A lysine stands on a helix near the C-terminus of the target, a bacterial PqqD family protein, its long, positively charged side chain surrounded by glutamates and leucines. Beside this helix run strands that offer both hydrophobic side chains and backbone groups. The binder to be fitted to this surface is a nanobody of 126 residues.

Target sequence: MENKRNPMRKQDLVWREVDGEVVILTSDNKLMHVLNDVGSRIWTLLDGEHDLAAIAAIISTEYGEAEDTIKKDLVEHLEKLRQLNLLEE

Starting nanobody: QVQLVESGGGLVQAGGSLRLSCAASGRTSSIYAMGWFRQAQGKEREFVATIDRGGAIRYYTNSVKGRFTISRDDATNTVYLQMNSLKPEDTAIYYCAAKDDSVWPYPYLEEEYDYWGQGTQVTVSS

Backbone model:
């Protein structure tokens, strides 16, 4: 079975942007995840409306990096977010 | 193996700042994440902050929110903890820790870390 669903951040997370960086609080407010500049931009695109290729194209355009390089880094980044239970399944 | 050496601890008055450093040596190419834990006298060691390879994601315990910043220099395999607005409750031995495995579902648990430094004392006086 092939899963083609666009990546989406979990809907019940509390998060906000502080000084250009996304800050995500766990439900118990004991831990704080802080994403760097590029990771924060990716986070805003995890809205269920963009597939991997679309996200990579946007980031490539905005940051001036080759799309293939971005796609590889994006896959790794999304896997980290999944391990942290920050993405919808 | 990997050896971790902390430095930068000391005595500082409340409201002051310190910068801790942790230099990694040995088989450092395998290090996936580095972080800081601390242990106050009579308490269990607790998570402070950790940073992944490349600095894409940083983690902090809530009690240091907005006061501590973790950063990393991959060229020197060194992690830093900038501690601002220090409070007496920040007094502890601070330990550097490193993880050499990319599976990290709980980056704040000390069990996830494979290597540990000897600790550096931070004392915040009122």
């Amino acid at each position: 079975m092939e899963n083609k669903r666009n990546p989406m951040r979990k809907q019940d997370l509390v998060w906000r942007e502080v000084d250009g960086e996304v800050v995500i609080l766990t439900s118990d407010n004991k831990l704080m995840h802080v994403l760097n500049d590029v990771g924060s931009r990716i986070w805003t695109l995890l809205d269920g409306e963009h597939d991997l290729a679309a996200i990579a194209a946007i980031i490539s355009t905005e940051y001036g990096e080759a799309e293939d390089t971005i796609k590889k880094d994006l896959v790794e980044h999304l896997e980290k977010l999944r391990q942290l239970n920050l993405l919808e399944e | 193996q990997v050896q971790l050496v902390e430095s930068g601890g000391g005595l500082v008055q409340a409201g002051g700042s310190l910068r801790l450093s942790c230099a990694a040596s040995g088989r450092t190419s395998s290090i996936y994440a580095m972080g800081w834990f601390r242990q106050a006298q009579g308490k269990e060691r607790e998570f402070v902050a950790t940073i992944d390879r490349g600095g894409a994601i940083r983690y902090y315990t809530n009690s240091v929110k907005g006061r501590f910043t973790i950063s990393r220099d991959d060229a020197t395999n060194t992690v830093y903890l900038q501690m601002n607005s220090l409070k007496p409750e920040d007094t502890a031995i601070y330990y550097c820790a490193a993880k050499d495995d990319s599976v990290w579902p709980y980056p704040y648990l000390e069990e996830e870390y494979d290597y540990w430094g000897q600790g550096t004392q931070v004392t915040v006086s009122s």

All the structures here are predicted, and each effect reflects a computed assessment of the interface rather than an experiment. Nanobody residues are numbered sequentially along the chain, not by an antibody scheme. Every mutant is built on the template, the best design so far, and compared with it. Substitutions are always in the nanobody.

The starting design has no reliable docked position. The first mutant, R53Y/Y108T, scores level with it. One substitution trades a charge in CDR2 for an aromatic ring, and the other trades a ring in CDR3 for a small polar group. The nanobody remains unsettled on the target, so no contacts can be assigned, and the starting design stays as the template.

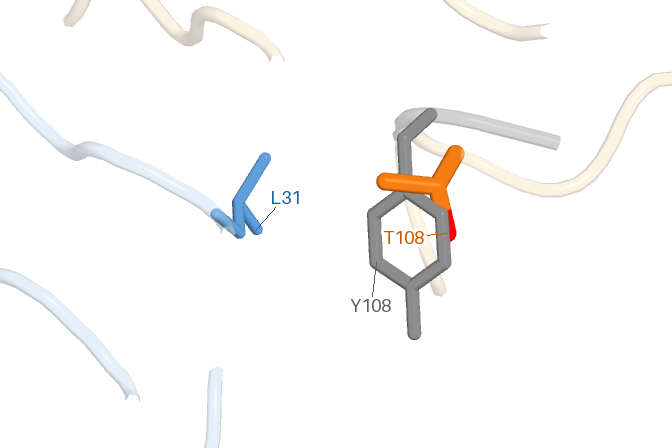
Y108T near target L31, with the old side chain in gray, the new one in orange and target residues in blue. In every panel, a dashed line is a polar contact in that particular model; some don't hold up in repeat predictions, and the text doesn't count them.

D52G/A56G scores below the template. Both CDR2 positions lose their side chains, which removes a negative charge and may loosen the loop. Without a dependable model of either complex, the cause remains open.

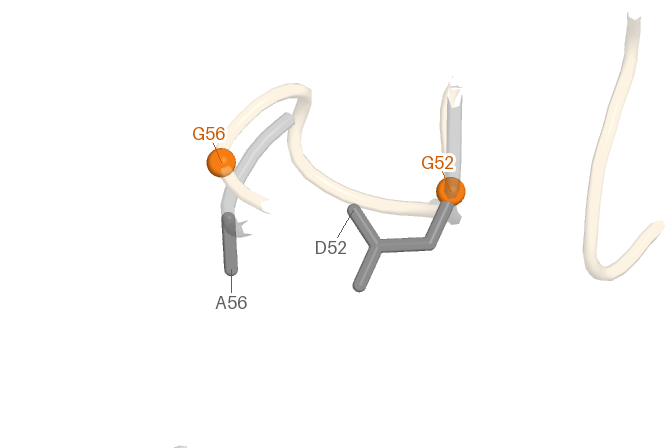
D52G/A56G, with the old binder laid onto the new pose and no target residue close enough to draw.

With V103Y/P105E, predicted affinity is essentially unchanged. Adding a ring and an acid to CDR3, while removing a rigid proline, still does not produce a well-defined complex.

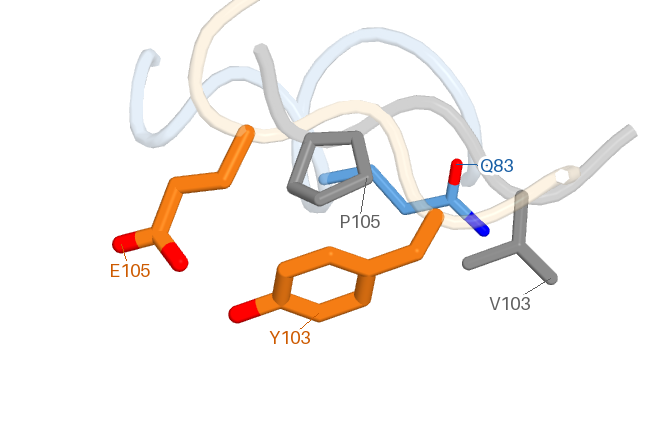
V103Y/P105E near target Q83.

A56L/R58L is computed to be unfavorable. The two leucines make CDR2 more hydrophobic and take away a positive charge, but the docking stays uncertain and offers no contacts to explain the loss.

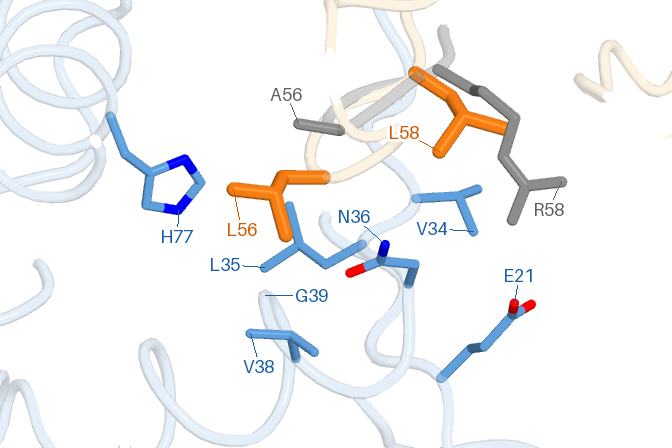
A56L/R58L with target residues including E21, V34, L35 and N36.

The single substitution P107S is predicted to diminish binding. Serine is more flexible and more polar than proline, so CDR3 may lose either a useful shape or a nonpolar surface. The unsettled models cannot distinguish these possibilities.

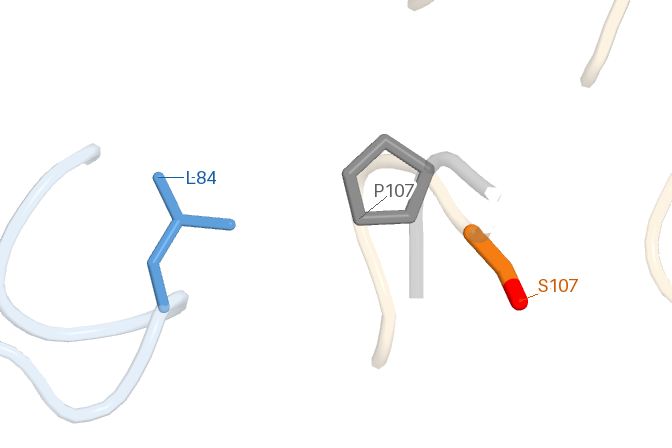
P107S near target L84.

For I57R/Y108L, the modelled interface deteriorates. A hydrophobic CDR2 residue becomes charged and a CDR3 tyrosine becomes aliphatic. Again there is no trustworthy arrangement to inspect, and neither substitution can be blamed alone.

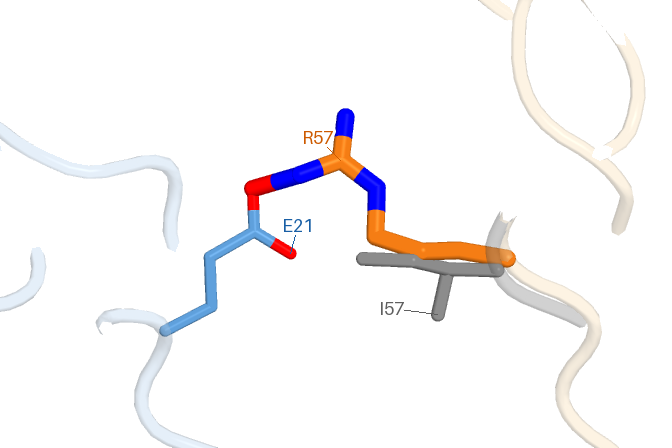
I57R near target E21, with the old binder laid onto the new pose.

Y32D/P105A scores above the starting design and becomes the template. The nanobody now takes up a defined position. Its new D32, in CDR1, forms a salt bridge with target K80, while A105, in CDR3, grazes target Q83. An acid complements the lysine, and replacing proline frees the backbone and restores an amide hydrogen. Either could contribute, since the two arrive together.

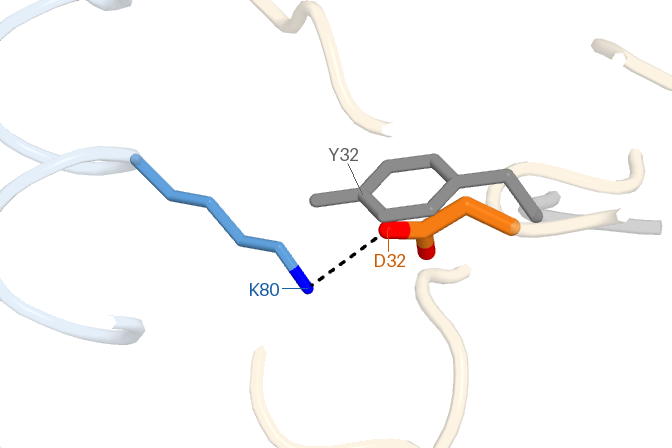
Y32D with target K80.

R58Q/S102T scores far below this new template. In the template, CDR2 residue R58 forms a salt bridge with target E21, lies against target V34 and makes a backbone-to-backbone hydrogen bond with that valine. CDR3 residue S102 only brushes target Q83. The mutant loses its defined position altogether. Glutamine is shorter than arginine and uncharged, so loss of the salt bridge is the likelier cause, although the threonine may share responsibility.

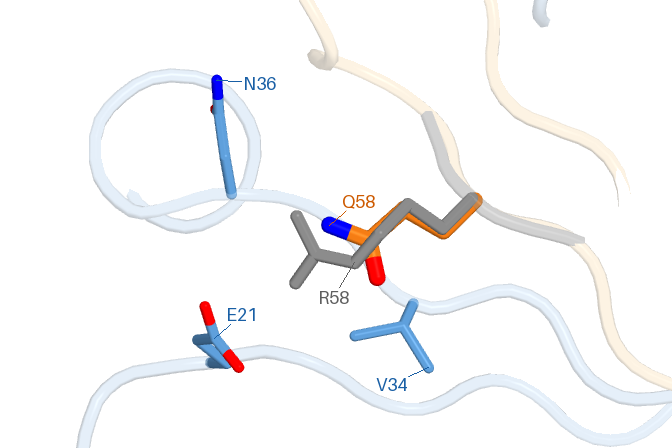
R58Q with target E21, V34 and N36.

Predicted affinity is also lower for R58M/W104M, and the docking again becomes uncertain. Methionine keeps much of the nonpolar length of R58 but cannot pair with target E21. In CDR3, W104 rests against target K80 and L84, with its backbone hydrogen-bonded to target Q83. A flexible methionine is probably a poor substitute for that broad ring, but the two losses cannot be separated.

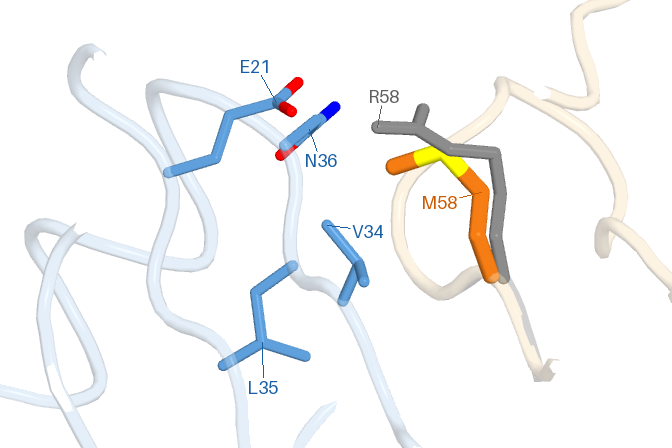
R58M with target E21, V34, L35 and N36.

D52F is computed to be strongly unfavorable. In the template, this CDR2 aspartate forms its own salt bridge with target K80. Phenylalanine removes the charge and adds bulk, and the model no longer places the nanobody with confidence. Because the substitution stands alone, it is good evidence that position 52 matters. A need for a small acid here would also fit the earlier decline with D52G/A56G.

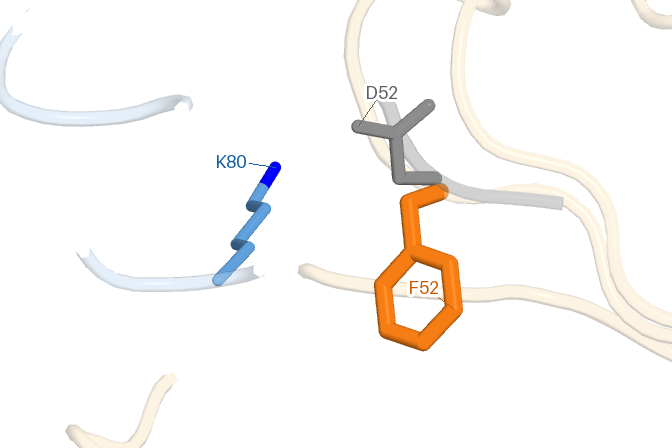
D52F near target K80, with the mutant laid onto the template's pose.

With G55M/A56S, the modelled interface deteriorates sharply. In the template's CDR2, G55 just reaches target N36, and the backbone of A56 hydrogen-bonds to the backbone of the same residue. The mutant has no stable placement. Methionine may crowd the turn or prevent a conformation that glycine allows, though an effect of the serine is not excluded.

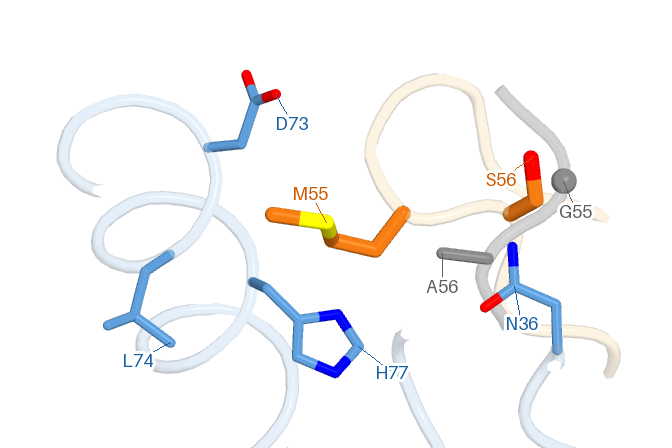
G55M/A56S near target N36, D73, L74 and H77, with the mutant laid onto the template's pose.

A56G/V103D scores below the template. G56 keeps the backbone hydrogen bond to target N36, and D103, like the valine before it, makes only glancing contact with target Q83. The visible change is next door, where nanobody W104 leaves target L84 and leans on Q83. Poorer hydrophobic packing may explain the decline, but it cannot be traced to one substitution.

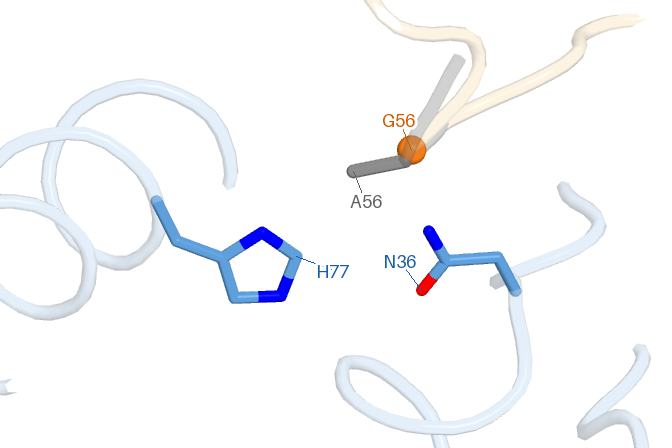
A56G with target N36 and H77.

L109S is predicted to boost binding greatly and is carried forward. Neither leucine nor serine at this CDR3 position makes a consistent contact with the target. Some contacts elsewhere even disappear: nanobody D32 loses its salt bridge to target K80, and nanobody I57 and Y59 lose their packing against target L84 and L31, respectively. The contacts therefore do not explain the gain. One possibility is that a small polar residue helps CDR3 adopt a suitable shape.

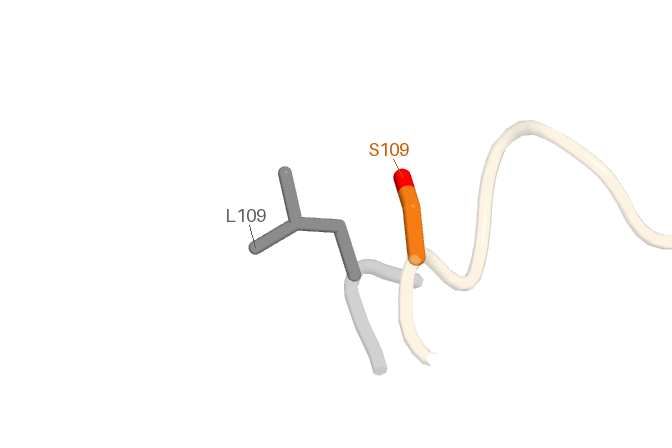
L109S, with no target residue close enough to draw.

For A56I/Y59I, predicted affinity is higher, and this CDR2 mutant becomes the template. I56 retains the backbone hydrogen bond to target N36 and adds side-chain packing against it. Y59 lay against target H33 and L84, whereas I59 reaches L31 as well. Isoleucine is hydrophobic and favors extended backbone, which plausibly suits a segment running alongside a target strand.

The effects spread beyond these two positions. Nanobody D32 regains its salt bridge to target K80, I57 returns to target L84, and the W104 backbone bonds to target Q83, while framework residue N62 loses its contacts with target N29. The gain belongs to the pair of substitutions together.

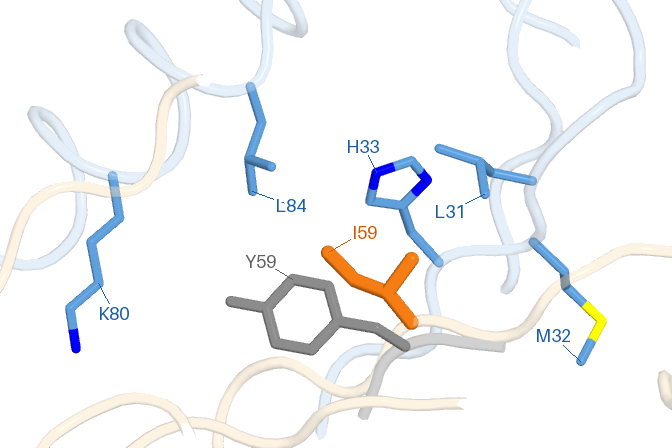
Y59I with target L31, M32, H33, K80 and L84.

D32K leaves predicted affinity about the same, and the template keeps its aspartate. D32 pairs with target K80 but also lies close to the like-charged target E76. K32 makes no persistent contact, and nanobody W104 picks up packing against target Q83. The attraction and repulsion felt by the aspartate may roughly cancel. In this background its salt bridge is dispensable, which is a reason not to credit the earlier Y32D/P105A gain to that bridge by default.

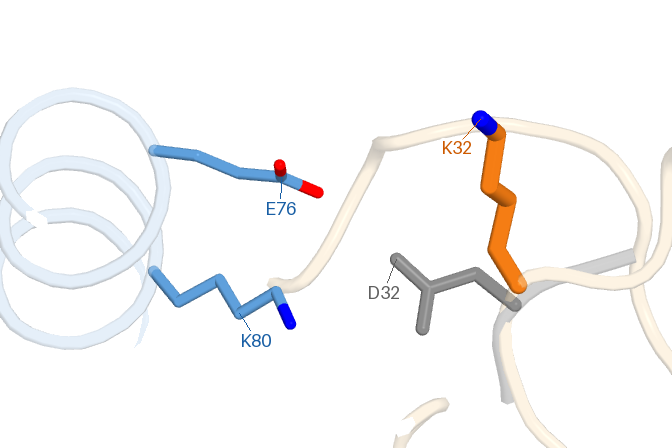
D32K near target E76 and K80.

I59Y/A105P, which restores two starting residues, scores far below the template. Y59 keeps target H33 and L84 but loses L31. The backbone of A105 hydrogen-bonds to target Q83, whereas proline, which has no amide hydrogen, only skims Q83 and L84. Nanobody G55 gains a backbone hydrogen bond to target N36, but I57 and W104 both come away from target L84. Disrupted packing around the two target leucines is a plausible cause, to which either substitution could contribute.

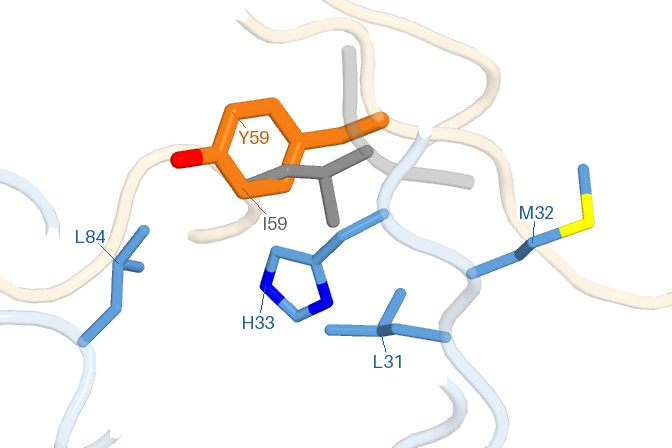
I59Y with target L31, M32, H33 and L84.

With A105G, the modelled interface is neither better nor worse to any clear degree, so alanine stays. Glycine makes only light contact with target Q83, and the backbone hydrogen bond is absent. Neither that bond nor the alanine methyl group appears essential. If proline is harmful here, its rigid ring is a likelier reason than the missing bond alone.

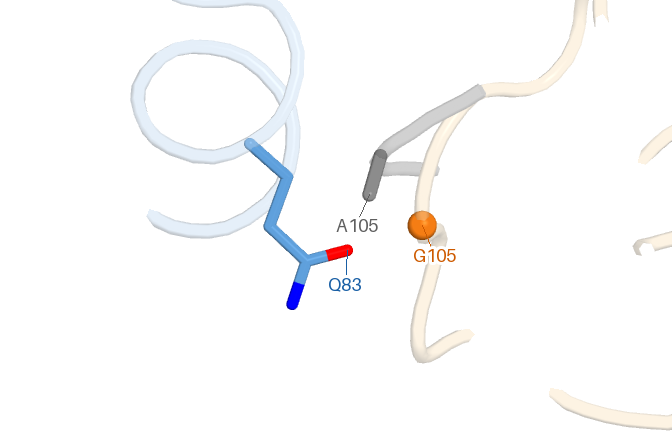
A105G near target Q83.

The best design overall carries Y32D/A56I/Y59I/P105A/L109S. It scores far above the starting nanobody, and its interface is predicted with confidence.

Final nanobody: QVQLVESGGGLVQAGGSLRLSCAASGRTSSIDAMGWFRQAQGKEREFVATIDRGGIIRIYTNSVKGRFTISRDDATNTVYLQMNSLKPEDTAIYYCAAKDDSVWAYPYSEEEYDYWGQGTQVTVSS

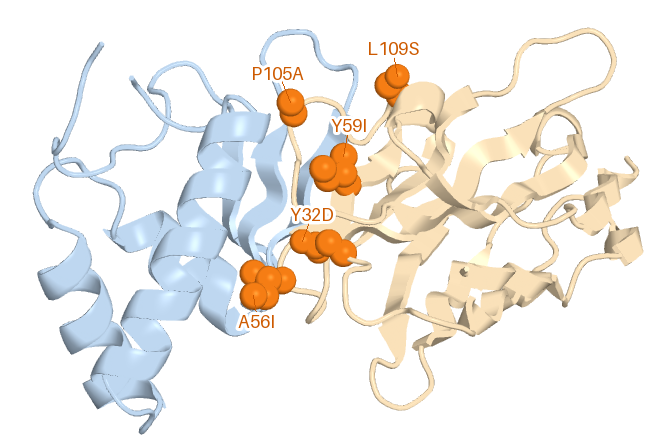
The final complex, with the target in pale blue, the nanobody in pale orange and the side chains that differ from the start as orange spheres.

The predictions favor a binder that lays an extended segment along the target's strand and its flanking loops. Here the backbones of nanobody I56, R58, Y60 and N62 pair with those of target N36, V34, M32 and K30. Side chains from this segment reach the neighboring helix and cover the hydrophobic surface in between. Nanobody I57 sits against target L35, H77, K80 and L84, and I59 against target L31, H33 and L84. Nanobody W104 and P107 add to the cover of L84, while F47 and Y108 flank L31. The favored pattern is branched hydrophobic residues at binder positions 56, 57 and 59, tryptophan at 104 and proline at 107, although only the proline was tested alone, and before the docking was settled.

Among the charges, the predictions most clearly favor an aspartate at binder position 52 facing target K80. They also support an arginine at 58 facing target E21, since every mutant lacking it scores lower, though each carries another substitution. Position 32, near both target K80 and E76, tolerates either charge. Alanine or glycine suits position 105, and serine is strongly preferred to leucine at 109 despite making no steady contact. The changes to avoid, on these predictions, are a bulky hydrophobic residue at 52, loss of the positive charge at 58, tyrosine at 59 combined with proline at 105 and, more tentatively, a large side chain in place of G55.